# Substitutions in an antibody Fv against a Streptomyces phosphotransferase family protein

Our target was a phosphotransferase enzyme family protein from Streptomyces.

Target sequence: MTADSALRAVVITAVPGQPLHGLAHPPEQQQHLFHQIGALAAAIHRSAAGPFPTAEGVPALAKVERHLEAARPYLNPGDEKFIRSTVARAEGVPPLDRVPTHGDFQLRNLLLDQDGSLAVIDFERSEPGPAIRDLVRLADAWATQPRLCDAFMAGYGRELTPAEEERFVIDSALDALSGIQYGTTHSDAETQDRGHRTLARLRAQDHPQ

Starting Fv, with heavy (H:) and light (L:) chains each numbered sequentially: VH: EVQLVESGGGLVQPGKSLKLSCEASGFTSSATSMHWVRQAPGRGLESVAYIGGMIRQAKYADAVKGRFTVSRDNAKNLLFLQMNILKSEDTAMYYCARYHFGRDYWGQGTMVTVSS VL: DIQMTQSPSSLPASLGDRVTINCQASQDIGKAYNWYQQKPGKAPKLLIYYASNLADGVPSRFSGSGSGRDSSFTISSLESEDIGSYYCQQNDENIYTFGPGTKLEIK

Co-folded model of the target and the binder:
């Protein structure tokens, strides 16, 4: 009884760390941190027996259309068409397995303490889901620094499947849509801005110059 | 209109190196995975290398592991295949491809001949 | 790597024939089967994805089925433009792998 409780208590740091969001680190330290972040994500994704029996697909198009209608005043010209065409790419993509996820895995929920240990907070959105769910928000952090992505993946310890790669694009667009809508209506500028940066990045990659 | 154009093929001696390029137009390649596929004369299709889009990861066929390296330059919409320690069995037409579950894009290929 | 096998290796057929090509994977890959057509001197063209879905612009005489370790590809009524080689491919995991191909010829 108490041995397991004591082990969990020992694993959870008692000292609050600083959120990684907004901190400046030398490039080598950033790569080390992203390796640790990858290992932490992998540990979360393997924290229960899996995979879960039910594979997960993308939301139904009707649900996406409702979100687009609600978000339309906050989108840039062309975003809506881009999101529709991107979600349409889900046709024929195999369903993804479900694993335990954090549900809001991003730098603001990662704390670095004085001894270099990382902790993750705010599990309020945790639920079984595709592993890539925990990567889509974090990817903004390495968007212009591919060595950080390399370090993350090395710590994560496995390659994404082809279906995960395709769904990552689709789910990134959907997360951006959700973030723009939520951030605007709740005065969360960082969440809104991340959503806009994500859509801009995806659209630049999908359009001719 | 999406187009993929390979270049850099040619005649090389065994043991030498060659670098292939693939230029993508009509979309950027940085959001999507890209692939190299080869076909020896009179033979079937063989995947050679893969590089991820938004999550950068690379994988290789067993026959080329340790000799070939795939890379990309997202700013220029270029995909590369560095082929080292070339062997006669590497002689093939090399295609770059983008797979889109239901919609694929392929180049016309570039020929690599490895002969003494 | 997932190995793919394919039969027959060569298939002579007459116009109007129903033709079927079979593909086997070395492990269960669900419906992660694609089928490609390649005409001489051309890049491959996707016909069927996720075992049974028709790719954009592909005539309805082409169809696919299967799951697990087996998939099949059918042309319901062979037309002269269908001459070429046909490849199955797994896309369950990278590196994608192709079957050895089936050469379809008109008698």
């Amino acid at each position: 009884m108490t041995a397991d409780s004591a082990l969990r208590a020992v694993v959870i740091t008692a000292v609050p760390g600083q959120p990684l969001h907004g901190l400046a680190h030398p490039p080598e330290q950033q790569q080390h941190l992203f390796h640790q972040i990858g290992a932490l994500a992998a540990a979360i994704h393997r924290s229960a027996a899996g995979p879960f029996p039910t594979a997960e697909g993308v939301p139904a198009l009707a649900k996406v259309e409702r979100h687009l209608e609600a978000a339309r005043p906050y989108l840039n010209p062309g975003d809506e068409k881009f999101i529709r065409s991107t979600v349409a790419r889900a046709e024929g993509v195999p369903p993804l397995d479900r694993v335990p996820t954090h549900g809001d895995f991003q730098l603001r929920n990662l704390l670095l303490d004085q001894d270099g240990s990382l902790a993750v907070i705010d599990f309020e959105r945790s639920e079984p889901g595709p592993a890539i769910r925990d990567l889509v928000r974090l990817a903004d952090a390495w968007a212009t620094q591919p060595r950080l992505c390399d370090a993350f993946m090395a710590g994560y310890g496995r390659e994404l499947t082809p279906a995960e790669e395709e769904r990552f694009v689709i789910d990134s667009a959907l997360d951006a849509l959700s973030g723009i809508q939520y951030g605007t209506t709740h005065s969360d500028a960082e969440t809104q801005d991340r959503g806009h940066r994500t859509l801009a990045r995806l659209r630049a990659q999908d359009h001719p110059q | 209109e999406v187009q993929l154009v390979e270049s850099g093929g040619g005649l090389v001696q065994p043991g030498k190196s060659l670098k292939l390029s693939c230029e993508a137009s009509g979309f950027t390649s940085s959001a999507t995975s890209m692939h190299w596929v080869r076909q020896a004369p009179g033979r079937g299709l063989e995947s050679v290398a893969y590089i991820g889009g938004m999550i950068r990861q690379a994988k290789y066929a067993d026959a080329v592991k340790g000799r070939f390296t795939v890379s990309r330059d997202n700013a220029k919409n270029l995909l590369f295949l560095q082929m080292n320690i070339l062997k006669s069995e590497d002689t093939a037409m090399y295609y770059c491809a983008r797979y889109h579950f239901g919609r694929d894009y392929w180049g016309q290929g570039t020929m690599v001949t490895v002969s003494s | 790597d997932i190995q793919m096998t394919q039969s027959p290796s060569s298939l002579p057929a007459s116009l109007g024939d129903r033709v079927t090509i079979n593909c086997q994977a070395s492990q269960d890959i669900g419906k992660a089967y694609n089928w490609y057509q390649q005409k001489p001197g051309k890049a491959p063209k996707l016909l069927i994805y996720y075992a049974s879905n028709l790719a954009d612009g592909v005539p309805s005489r082409f169809s696919g089925s299967g799951s697990g370790r087996d998939s099949s590809f059918t042309i319901s009524s062979l037309e002269s433009e269908d001459i070429g080689s046909y490849y199955c491919q797994q896309n369950d995991e990278n590196i994608y792998t192709f079957g050895p191909g089936t050469k379809l010829e008109i008698k």

Every structure and every effect on binding here was computed rather than measured.

## Trial 1: H:R56Y

Given H:R56Y, the variant was expected to far surpass the starting design in binding. In CDR-H2, the arginine had only grazed the target's C149 and D150 (target residues carry no prefix). Tyrosine packed against P146 and C149, a largely nonpolar patch that plausibly suited a ring. The pose also shifted: H:F101 left P94 for A90 and V169, and H:R98 escaped the like charge of R89. This became the working design.

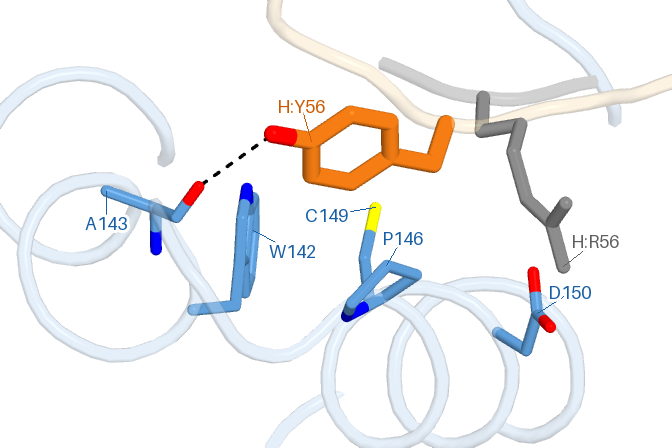
H:R56Y near P146, C149 and D150, with the old side chain gray, the new one orange and target residues blue. These views use one predicted model apiece and draw its polar contacts as dashes; a bond that most other predictions lack is treated as absent in the text.

## Trial 2: H:G26K, H:T28I and H:R103K

After H:G26K, H:T28I and H:R103K, the binder showed a large loss in predicted affinity. In CDR-H1, H:G26 had skirted Q205 through H207, while H:T28 had hydrogen-bonded to the backbones of A204 and Q205. In CDR-H3, H:R103 had sat near R89. The variant could not be placed reliably, so the contacts offered no explanation.

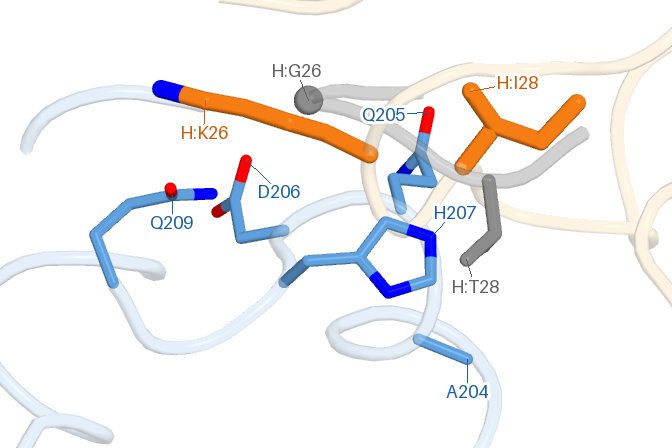
H:T28I and H:G26K near A204 through H207, with the variant laid onto the earlier pose.

## Trial 3: H:A31G, H:Y56S and L:N94Y

With H:A31G, H:Y56S and L:N94Y, the binder was predicted to outperform the working design. Glycine gave up CDR-H1 packing on L202 and Q205. Serine traded the ring's packing for a hydrogen bond to D150. In CDR-L3, where asparagine had hardly reached the target, tyrosine lay against P162 and hydrogen-bonded to E165. This trial alone could not divide the credit, and all three were carried forward.

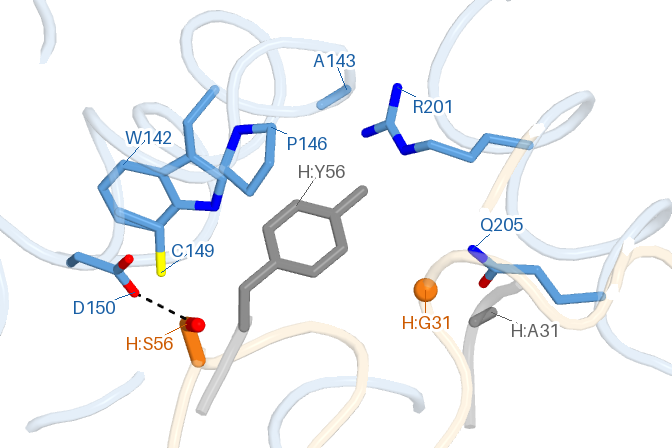
H:Y56S and H:A31G with P146, C149, D150 and Q205.

## Trial 4: H:T28S

The model said H:T28S left the interface about as strong. Serine, like threonine, packed on A204 and kept the backbone-to-backbone hydrogen bond with it, so the methyl group seemed dispensable. The working design kept threonine.

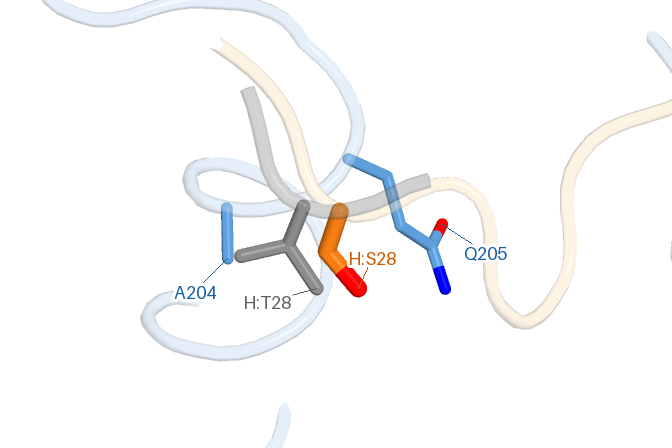
H:T28S beside A204 and Q205.

## Trial 5: H:H100R

With H:H100R engineered in, the binder was predicted to be an essentially unchanged partner. This CDR-H3 histidine had packed on D206 and hydrogen-bonded to it. You might expect arginine to form a salt bridge there, but it merely brushed D206 and its neighbours. The hydrogen bond apparently mattered little, and histidine stayed.

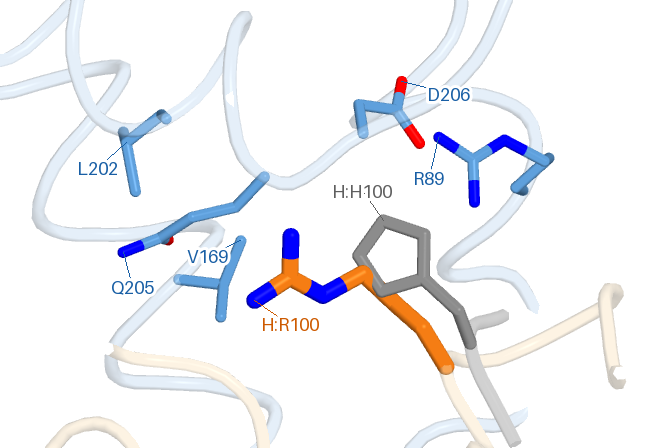
H:H100R among V169, L202, Q205 and D206.

## Trial 6: H:F27N and L:Y94M

Given H:F27N and L:Y94M, the variant was expected to fall far short of the working design. The CDR-H1 phenylalanine's faint contact with A204 through H207 disappeared. Methionine still packed on P162 but had no hydroxyl to offer E165. The pose shifted too, pulling H:T28 off A204. Either substitution could have been responsible, and neither was kept.

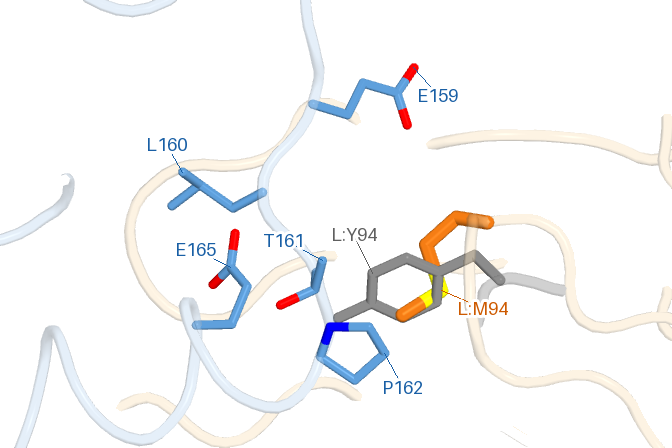
L:Y94M beside P162 and E165.

## Trial 7: H:H100R, L:A32Y and L:I95P

After H:H100R, L:A32Y and L:I95P, predicted affinity dropped steeply, and no dependable pose emerged. H:H100 had engaged D206, whereas L:A32 in CDR-L1 and L:I95 in CDR-L3 had made no lasting target contact. Since H:H100R alone had been neutral, suspicion fell on the light-chain substitutions or the combination. Proline might have reshaped the loop carrying L:Y94.

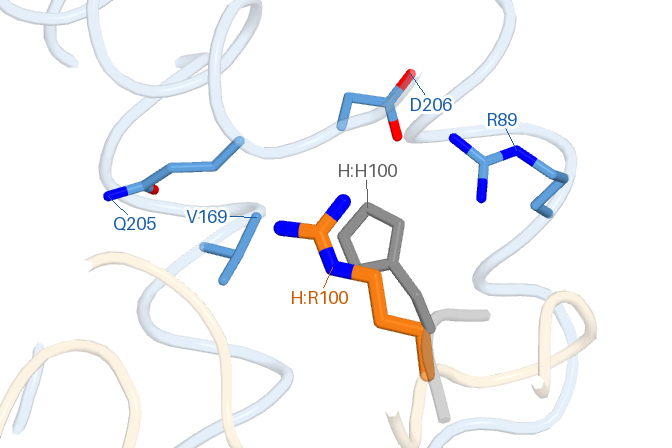
H:H100R near Q205 and D206, with the variant laid onto the earlier pose.

## Trial 8: L:Y94T

With L:Y94T alone, the binder underperformed the working design in the prediction. Threonine scarcely reached P162 and lost E165 altogether. It had a hydroxyl, but presumably on too short a side chain. Here was direct support for the tyrosine.

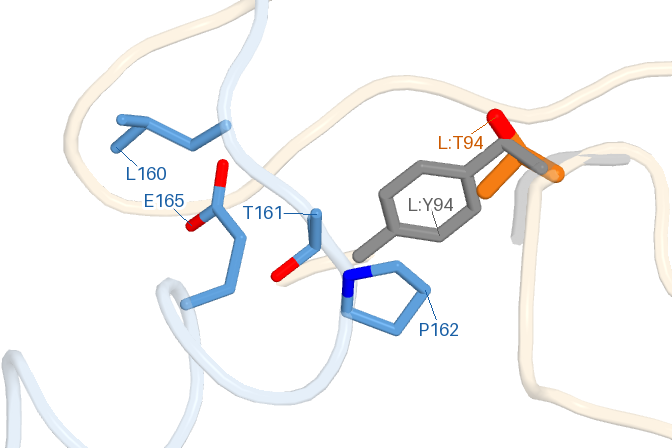
L:Y94T beside P162 and E165.

## Trial 9: H:M54F and H:Y99F

The model said H:M54F with H:Y99F weakened the interface. The CDR-H2 methionine had packed on F168, V169 and L202. Phenylalanine kept F168 but otherwise turned to L135, W142, C149 and L160. In CDR-H3, H:Y99F lost a marginal contact with E166. A flexible chain may have fitted this hydrophobic pocket better than a ring, though the missing hydroxyl could also have mattered.

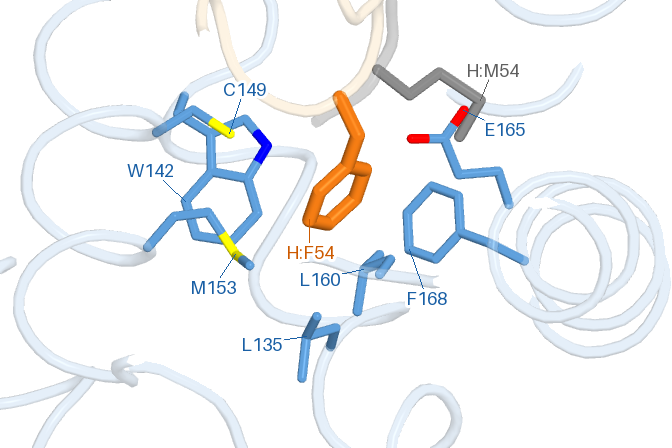
H:M54F among L135, W142, C149, L160 and F168.

## Trial 10: L:Y94E

With L:Y94E, the target was predicted to find a looser partner. Glutamate still packed on P162, but it put a negative charge beside E165, where tyrosine had donated a hydrogen bond. Repulsion was a likely contributor. Elsewhere, H:S56 lost its bond to D150.

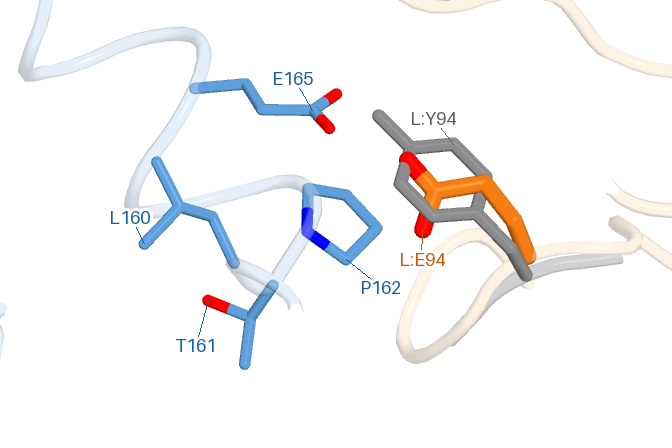
L:Y94E beside P162 and E165.

## Trial 11: H:Y105N

Given H:Y105N, the variant was expected to roughly equal the working design. This tyrosine at the end of CDR-H3 had only glanced off H207, and asparagine made no stable contact, so there was probably little to lose. Tyrosine was retained.

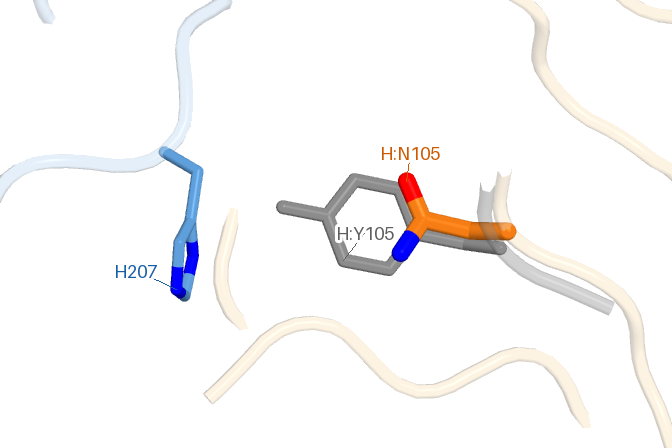
H:Y105N near H207.

## Trial 12: H:G26R, H:T28V and H:R98Q

After H:G26R, H:T28V and H:R98Q, the binder showed a large loss in computed affinity. Arginine lost the glycine's slight contact with H207 and P208, and valine lost the hold on A204. In CDR-H3, glutamine dropped H:R98's hydrogen bond to the Q205 backbone. The pose shifted, and H:S30 and H:T32 also let go of Q205. Together, the substitutions seemed to release the target's C-terminal stretch.

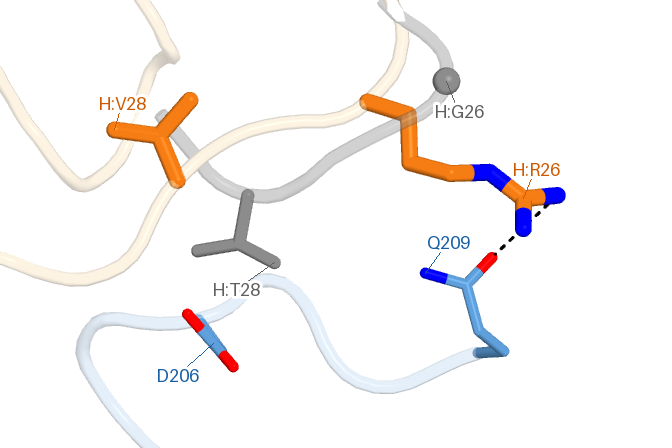
H:T28V and H:G26R near D206 and Q209, with the old binder laid onto the new pose.

## Trial 13: H:R98L and H:Y99V

With H:R98L and H:Y99V, the binder was predicted to underperform the working design. Leucine could not replace arginine's hydrogen bond to the Q205 backbone, and valine lost the light touch on E166. Further along CDR-H3, H:H100 lost its bond to D206 and H:F101 its backbone bond to R89, suggesting the pair had supported the loop.

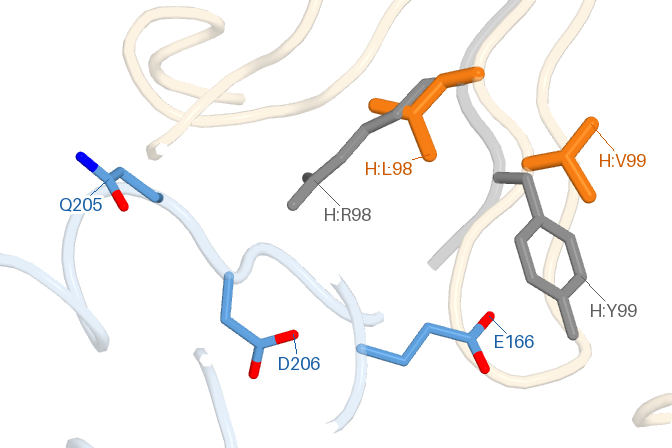
H:R98L and H:Y99V with E166, Q205 and D206.

## Trial 14: H:S30N and L:Y94N

The model said H:S30N with L:Y94N greatly weakened the interface. In CDR-H1, asparagine preserved serine's backbone hydrogen bond to Q205. Reverting L:Y94 surrendered E165 and most of the contact with P162, and bonds to D150 and R89 vanished elsewhere. That fitted the other L:Y94 replacements, although H:S30N may have added to the damage.

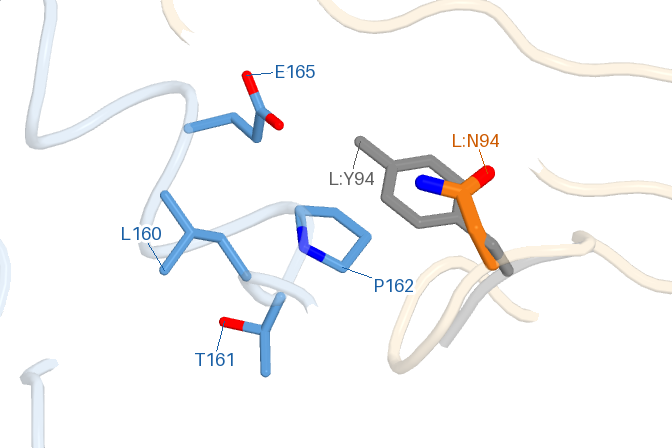
L:Y94N beside P162 and E165.

## Trial 15: H:H100Y and L:D92K

With H:H100Y and L:D92K, the target was predicted to find a tighter partner. Tyrosine packed on D206 without histidine's hydrogen bond. In CDR-L3, aspartate had grazed P162, and lysine did little more, brushing T161 as well. The charge reversal may have suited a surface bearing E159, E165 and E166, but the contacts did not clearly explain the gain. The pair entered the working design.

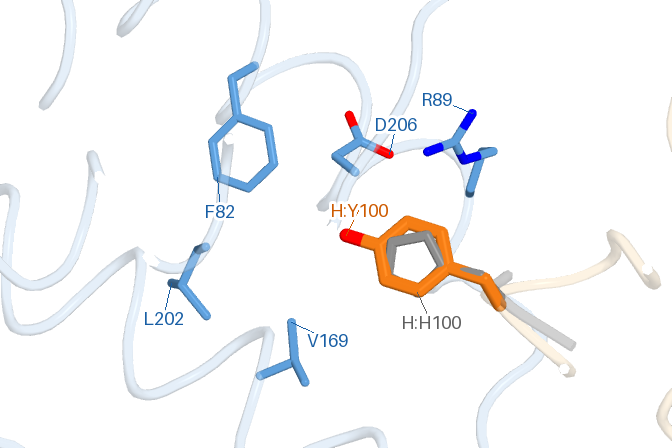
H:H100Y among R89, V169, L202 and D206.

## Trial 16: L:A32Y

Given L:A32Y, the variant was expected to fall short of the working design. Tyrosine reached P94 and A163, where alanine had made no lasting contact. Yet H:S56 stopped packing on D150, and H:Y105 on H207. Perhaps the added bulk in CDR-L1 unsettled the fit elsewhere. Alanine stayed.

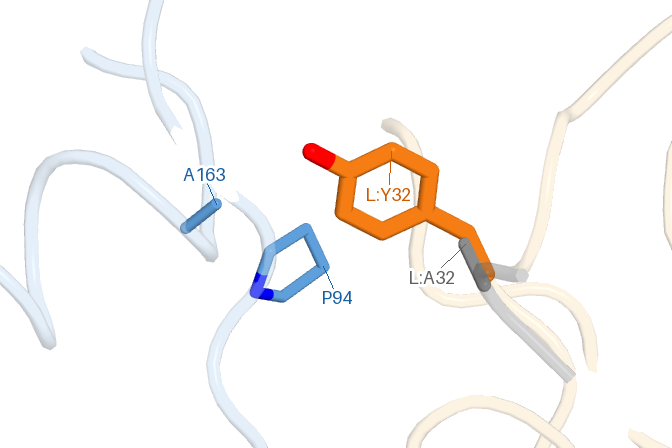
L:A32Y beside P94 and A163.

## What the predictions favored

The best design came from trial 15, carrying H:A31G, H:R56S, H:H100Y, L:D92K and L:N94Y. Its interface was confidently modelled, and its predicted binding far exceeded that of the starting design.

Final Fv: VH: EVQLVESGGGLVQPGKSLKLSCEASGFTSSGTSMHWVRQAPGRGLESVAYIGGMISQAKYADAVKGRFTVSRDNAKNLLFLQMNILKSEDTAMYYCARYYFGRDYWGQGTMVTVSS VL: DIQMTQSPSSLPASLGDRVTINCQASQDIGKAYNWYQQKPGKAPKLLIYYASNLADGVPSRFSGSGSGRDSSFTISSLESEDIGSYYCQQNKEYIYTFGPGTKLEIK

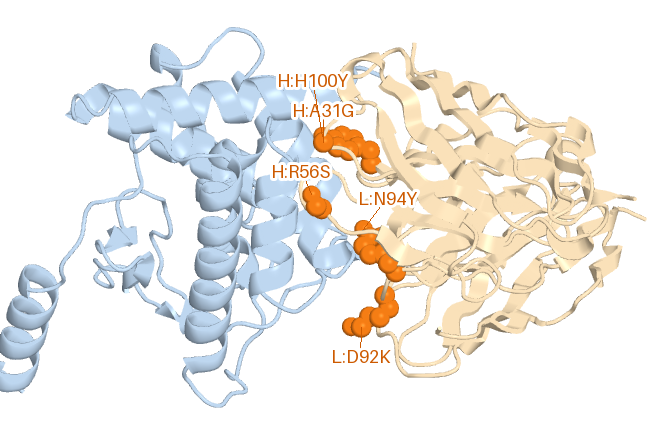
The final complex, with the target pale blue, the binder pale orange and side chains differing from the start as orange spheres.

So what did this target want? The predictions favored hydrophobic side chains at the centre: H:M54 and H:I55 around F168, and H:F101 against A90, V93, V169 and I170. They favored hydrogen-bond donors facing acids, with H:S56 at D150, H:K59 at E159, and H:S33, H:Y50, H:Q57 and L:Y94 around E165. Many of these were never varied. The best supported was L:Y94, whose ring covered P162 while its hydroxyl reached E165.

At the target's C-terminal end, the favored arrangement had the backbones of H:T28 and H:S30 bonded to A204 and Q205, the H:R98 side chain reaching the Q205 backbone, and H:Y100 resting on D206.

The predictions argued against short or acidic replacements for L:Y94, bulk at L:A32, and combinations that loosened the hold on A204 and Q205.